The site on the bacterial quinol monooxygenase YgiN poses a mixed chemical problem: aromatic and aliphatic side chains lie beside acids, arginines and exposed backbone. A binder has to cover the nonpolar surface while providing partners for the polar groups it takes out of water.

Target sequence: MGRVVIACYAPRAGREEELHHLAREHVPRLRAEGLVTGREPIISVATDGTVVEVFEWVSEAAIAAAHESAAVRAMWDEFERVSTYVPIGSLTEAARLFSEFAPLPSVSATPPPGHE

Starting nanobody: QVQLQESGGGLVQAGGSLRLSCAASGTIAGNPIMGWYRQAPGKERELVASISNIGVIDYADSVKGRFTISRDNAKNTVYLQMNSLKPEDTAVYYCAVTRAIPGYANPPPDYWGQGTQVTVSS

The two are predicted to dock like this:
């Protein structure tokens, strides 16, 4: 029924923060289209900066519907400008008995004014 | 849009070889996957081989070791070298371009060629 997937996004040089922002919004935007389950994604970062996202599509039909959605395609155009898609197996962590990644940092509240 | 021009199909005896080419023209977004599909009479169209813009390759089990896919990114051209052909390989072969989609292992192609007939005789 559902499909759990692992997607890996290698950031283009200098585009890491843009990629992190897009990754945080990915599942919420798919959920707004009814395309993913209520399961929260797991978003992490490999040592080489590659963002690793684990999330769950509602069904294979939902994946096909995403392919036809203008809003979803526009979001993926943004991903493609800031990153390339790479296989999980290309990551050093994936060759270890247990793959270990750092969590993607949460977006903080507006910080206090800077101290000089 | 993207237009795909296939060449190299034909009639060949079992054990023989063919090389298919597919040149893509037009604007291809992002991270295209190029590949070959085939459809035998009465069967569904199936993936034969695909190759991403960074060189990630996938083959159908039935062709592993016999077929080799390659691409020339500068020419937007994908090739399928088919060796040790069998009568079971007889089909219409279609070039396809697929937009890579985050977290979707096998998205359907966005663009198809017209198809080229490959016939392998006994």
């Amino acid at each position: 029924m559902g499909r759990v997937v692992i997607a890996c996004y290698a950031p283009r040089a200098g585009r890491e923060e843009e990629l992190h922002h897009l990754a945080r919004e990915h599942v919420p935007r798919l959920r707004a289209e009814g395309l993913v389950t209520g399961r929260e994604p797991i978003i992490s970062v490999a040592t080489d900066g590659t963002v690793v996202e684990v999330f769950e599509w509602v069904s294979e039909a939902a994946i096909a519907a995403a392919h036809e959605s203008a809003a979803v395609r526009a979001m993926w155009d943004e991903f493609e400008r800031v990153s390339t898609y790479v296989p999980i197996g290309s990551l050093t962590e994936a060759a270890r008995l247990f793959s270990e990644f750092a969590p993607l940092p949460s977006v903080s509240a507006t910080p206090p004014p800077g101290h000089e | 849009q993207v237009q795909l021009q296939e060449s190299g199909g034909g009639l060949v005896q079992a054990g023989g070889s063919l090389r298919l080419s597919c040149a893509a023209s037009g604007t291809i977004a992002g991270n295209p996957i190029m590949g070959w599909y085939r459809q035998a009479p009465g069967k569904e169209r199936e993936l034969v081989a695909s190759i991403s813009n960074i060189g990630v390759i996938d083959y159908a089990d039935s062709v592993k070791g016999r077929f080799t896919i390659s691409r020339d990114n500068a020419k937007n051209t994908v090739y399928l070298q088919m060796n040790s052909l069998k009568p079971e390989d007889t089909a219409v072969y279609y070039c396809a371009v697929t937009r890579a989609i985050p977290g979707y292992a096998n998205p359907p192609p966005d663009y198809w060629g017209q198809g080229t007939q490959v016939t392998v005789s006994s």

All structures and binding outcomes here are computational estimates, and none has been measured. Numbering runs sequentially along each chain, without an antibody scheme. The parent sequence is the best design so far.

At the start, the binder's CDR3 loop lies against target Y9, I63, H67, W76 and Y85 and forms salt bridges with R73, D77 and E80. CDR1 touches target Y85, and CDR2 meets V86 and P87.

The first trial, G103M in CDR3, is a predicted loss against the parent sequence. The glycine only grazes target V5, A7, F55 and W57, and with methionine the binder cannot be placed reliably. These nonpolar neighbours may leave no room for a long side chain.

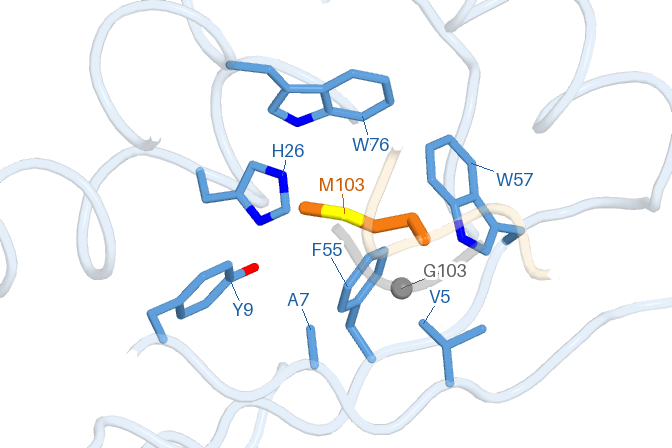
G103M, with the old residue gray and the new one orange, among target residues in blue including V5, A7, F55 and W57. Each close-up shows one of several predicted models, with close polar atoms joined by dashes; the discussion ignores those that don't recur across predictions.

A100Y with P108S, both in CDR3, likely makes a looser binder. In the parent sequence, A100 rests on target Y85 and P108 on target H67. The variant has no dependable docked structure, so the effects of added bulk and a lost proline ring cannot be separated.

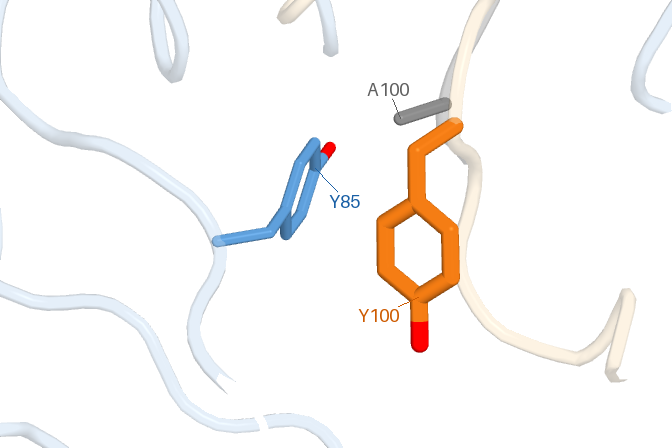
A100Y beside target Y85.

The Y104D variant should bind more tightly. This CDR3 position keeps its packing against target I63 and gains a hydrogen bond to H67. A short carboxylate plausibly suits the histidine better than a large phenol does. The edit is carried forward.

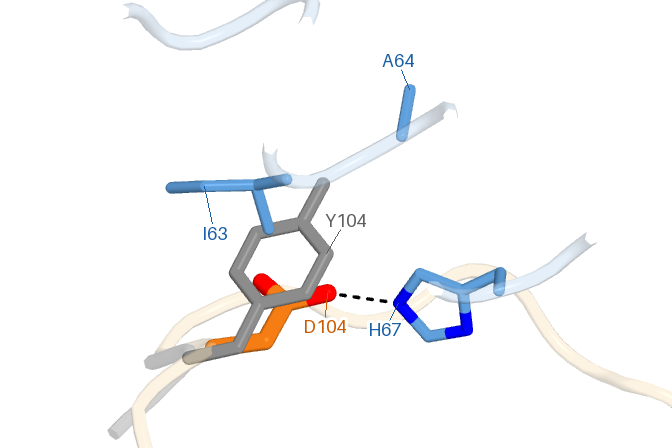
Y104D with target I63, A64 and H67.

With G30R in CDR1 and I101V in CDR3, predicted binding is much better. Where the glycine only brushes target E80, arginine lies along E80 and R81. The smaller valine still meets target H67 and W76, and neighbouring binder P102 now reaches F79. Either edit could supply the gain, and both enter the parent sequence.

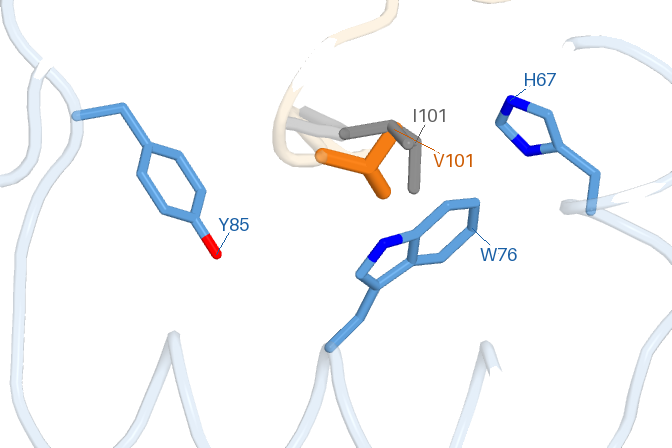
I101V with target H67, W76 and Y85.

With D58N, computed binding holds steady. Neither residue at this CDR2 position makes a lasting target contact, which may be why removing the charge matters little. D58 stays.

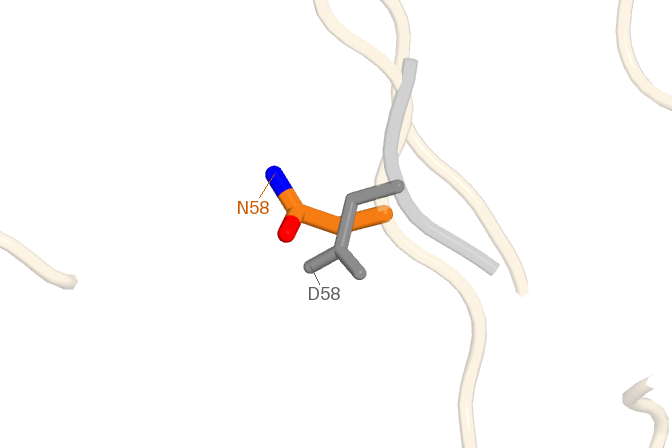
D58N, with no target residue close enough to draw.

The predicted outcome for R99K with A100Y is a large loss. Binder R99 forms salt bridges with target D77 and E80, whereas lysine hardly reaches D77. Tyrosine keeps the contact with target Y85, but binder V101 leaves H67. Lost charge pairing, a loop displaced by the bulky ring, or both could be responsible.

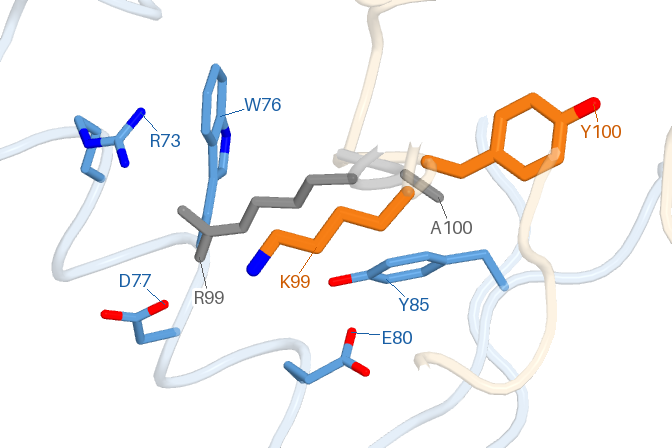
R99K and A100Y with target R73, W76, D77, E80 and Y85.

P102G likely loosens binding. The CDR3 proline nestles among target Y9, W76, F79 and Y85. Glycine trades that packing for backbone hydrogen bonds to W76 and Y85, and binder V101 again leaves H67. The new bonds apparently cannot replace a rigid, nonpolar ring in an aromatic pocket.

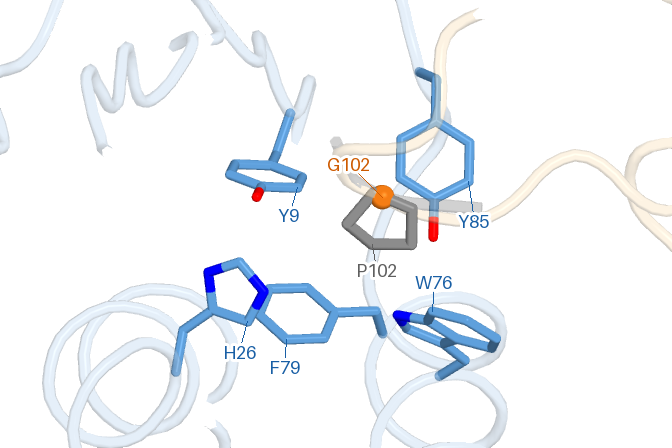
P102G among target Y9, H26, W76, F79 and Y85.

The variant with N31W and V101D should bind far less tightly. In the parent sequence, N31 touches target Y85, and V101 touches H67 and W76. No reliable complex emerges after the edits. Burying a carboxylate against tryptophan could be costly, as could crowding CDR1, but the trial isolates neither.

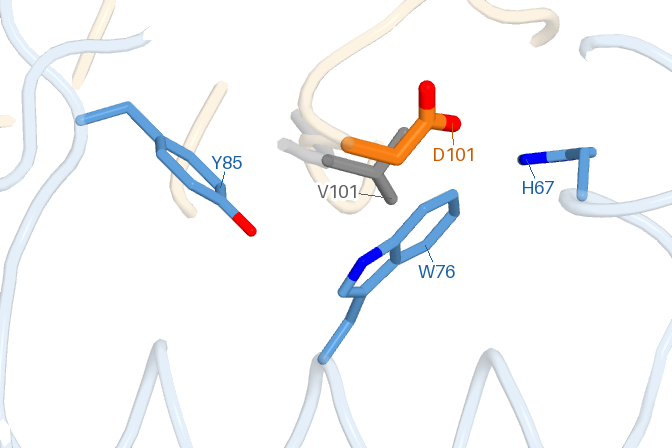
V101D with target H67, W76 and Y85.

With A29G in CDR1, the binder is expected to bind about the same. Neither residue engages the target steadily. Binder V101 loses target H67 here too, suggesting that this contact is dispensable. The edit is set aside.

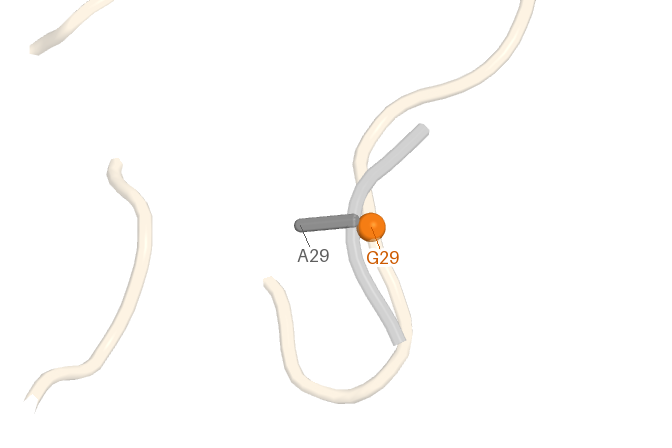
A29G, with no target residue within drawing range.

With P32N, modelled binding improves greatly. Neither residue holds a target contact, but the neighbours in CDR1 change: the backbones of binder R30 and N31 gain hydrogen bonds to target E80, and R30 also bonds to the E80 backbone. R30's packing on E80 and binder R99's salt bridge to it disappear. Replacing proline may free the loop to align its polar groups. N32 joins the parent sequence.

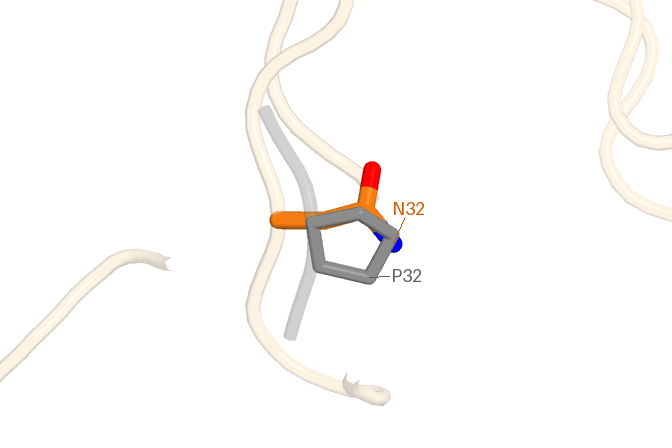
P32N, with no target residue near enough to show.

V101S with P108I is a predicted wash. Serine still lies against target W76, while isoleucine gives up the proline's contact with H67. Unless the effects cancel, both CDR3 positions have some latitude. The parent sequence is unchanged.

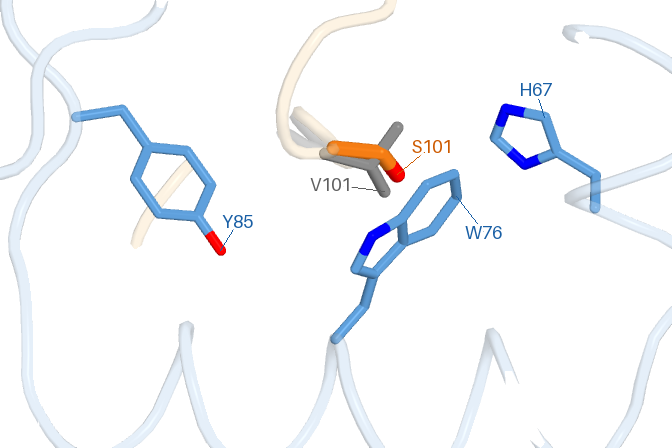
V101S with target H67, W76 and Y85.

R30N with N31R likely gives a looser binder. Binder R30 hydrogen-bonds to target E80, S83 and T84, whereas N30 has no steady partner. R31 keeps the packing on T84 and Y85 and bonds to the target backbone, but lacks N31's bonds to the E80 side chain. Binder A100 also leaves Y85, although R99 regains its E80 salt bridge. Composition is unchanged, so the placement of polar groups appears to matter.

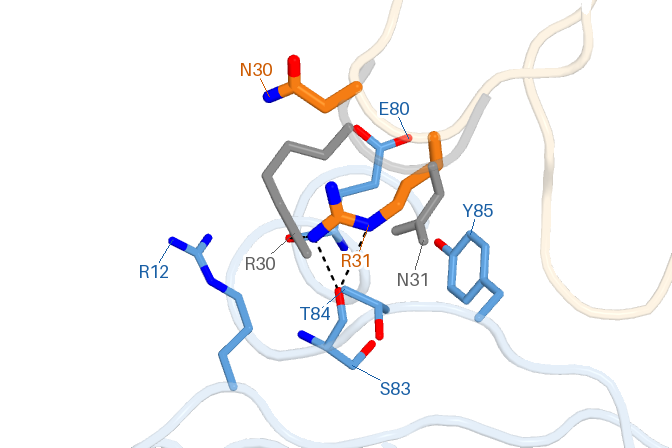
R30N and N31R with target R12, E80, S83, T84 and Y85.

The variant with A29E and R30Q should bind about as well as the parent sequence. E29 packs against target E80. Glutamine keeps its backbone bond to E80 and replaces a like-charge approach to target R12 with a hydrogen bond, but drops the bonds to S83 and T84. Binder N31 trades its backbone bond to E80 for packing. Gains and losses may balance, and neither edit is kept.

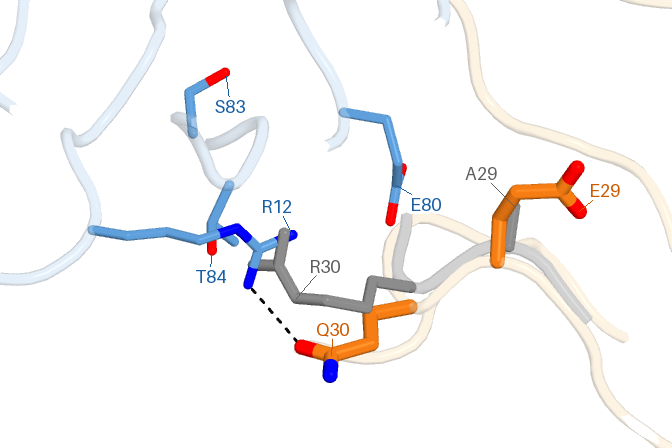
A29E and R30Q with target R12, E80, S83 and T84.

With I54L in CDR2, predicted binding is worse. Isoleucine sits against target V86, while leucine only skims T84, Y85 and V86. Binder R30 also loses its bond to the E80 backbone. The two side chains are isomers, so the branch position probably determines the fit.

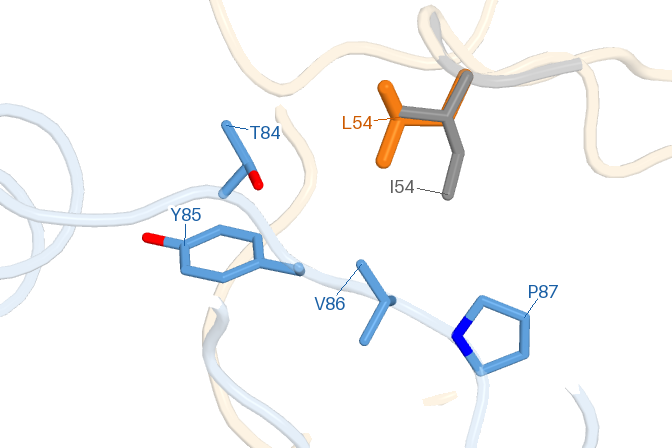
I54L with target T84, Y85, V86 and P87.

With D104S, computed binding weakens sharply. Serine loses the hydrogen bond to target H67 and scarcely meets I63. Farther away, binder N31 loses a bond to E80 and its packing on T84, while R99 recovers the E80 salt bridge. A hydroxyl seems to lack the reach or charge that serves aspartate here.

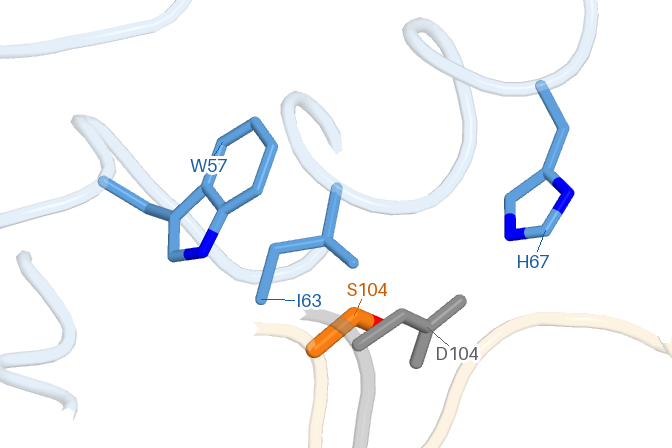
D104S with target W57, I63 and H67.

G103S comes out as a large predicted loss. Serine preserves the backbone hydrogen bond that glycine now makes to target W57, adds a bond to H67 and packs against H67 and W76. These additions do not explain the result, though binder P102 loses F79 and R30 loses its bond to the E80 backbone. Taken with G103M, this suggests that the loop needs glycine's small size or backbone freedom.

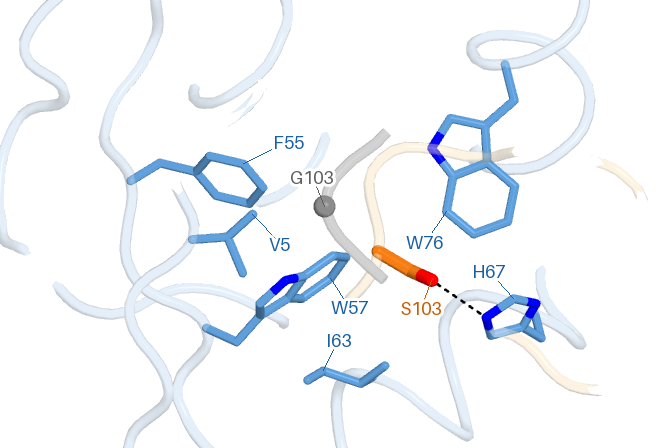
G103S among target residues including W57, H67 and W76.

R99K with A100L likely leaves binding neither tighter nor looser. Lysine keeps the salt bridge to target D77, shedding both a bond to the W76 backbone and a close approach to positive R73. Leucine still rests on target Y85. This casts suspicion on tyrosine in the earlier R99K pairing, although the parent sequence has changed since. Neither edit is retained.

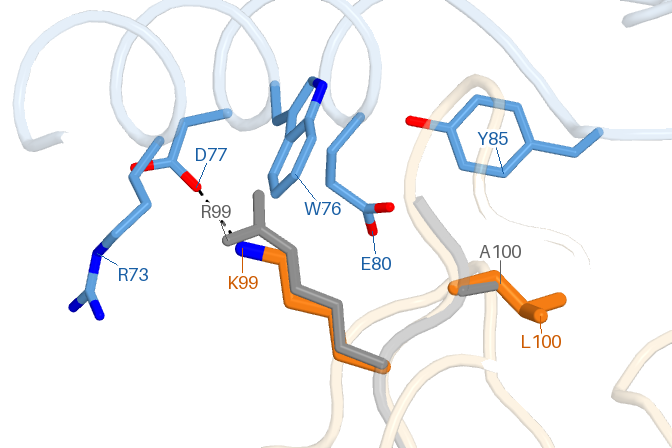
R99K and A100L with target R73, W76, D77, E80 and Y85.

The variant with S52T and A100V should bind less tightly. CDR2 position 52 has no stable target contact either way, and valine meets target Y85 as alanine does, so the contacts offer no explanation. Both edits add a branch next to the backbone, which might strain either loop.

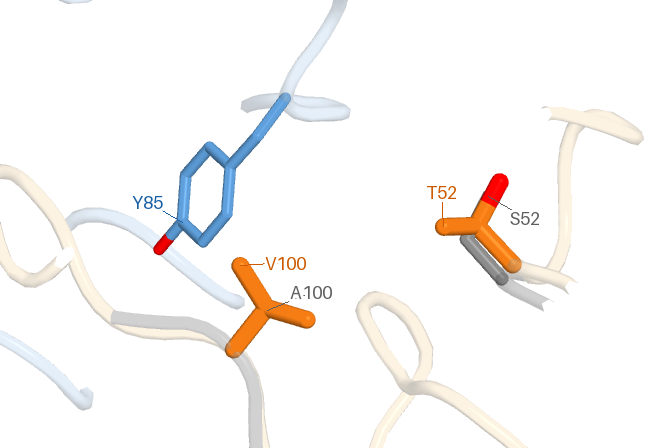
S52T and A100V with target Y85.

With D104I, the binder is expected to bind much worse. Isoleucine spreads across target W57, I63, H67 and W76, but its side chain cannot hydrogen-bond to the histidine. Tyrosine and serine also miss that bond and trail aspartate, suggesting that the polar pairing is worth more than broad packing.

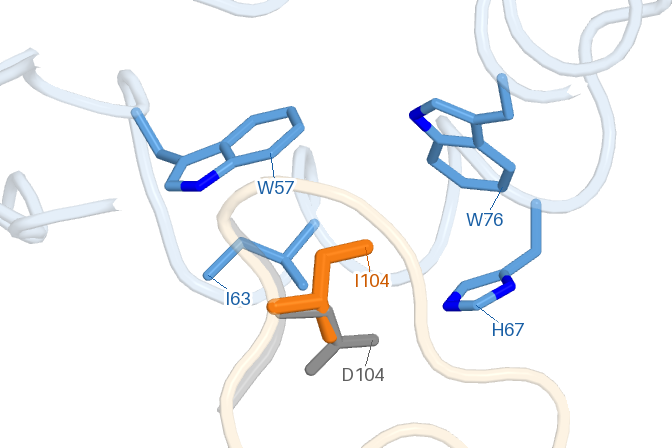
D104I with target W57, I63, H67 and W76.

The best design carries G30R, P32N, I101V and Y104D. Its interface is modelled with confidence, and it is predicted to bind far better than the starting nanobody.

Final sequence: QVQLQESGGGLVQAGGSLRLSCAASGTIARNNIMGWYRQAPGKERELVASISNIGVIDYADSVKGRFTISRDNAKNTVYLQMNSLKPEDTAVYYCAVTRAVPGDANPPPDYWGQGTQVTVSS

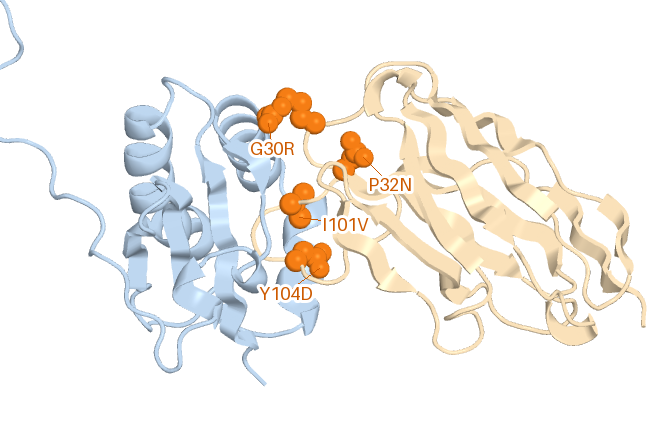
The final complex, with the target pale blue, the binder pale orange and the side chains that differ from the start as orange spheres.

The predictions favor a CDR3 built around P102, G103 and D104: a proline to fill the target's aromatic pocket, a glycine beside W57, and a carboxylate to hydrogen-bond with H67. Around this core, they favor keeping a positive residue at binder position 99 paired with target D77, and alanine or possibly leucine at 100 against Y85. Positions 101 and 108 look more forgiving, on the evidence of paired edits.

In CDR1, they favor asparagine over proline at 32, with N31 and a long polar residue at 30 hydrogen-bonding along the target stretch from E80 to Y85. In CDR2, they favor isoleucine at 54 against target V86.

They argue against adding a side chain at binder position 103, removing the ring at 102, giving up the acid at 104, moving the branch at 54 or swapping residues 30 and 31. Tyrosine or valine at 100, aspartate at 101 and tryptophan at 31 are also suspect, although each appears only alongside another edit.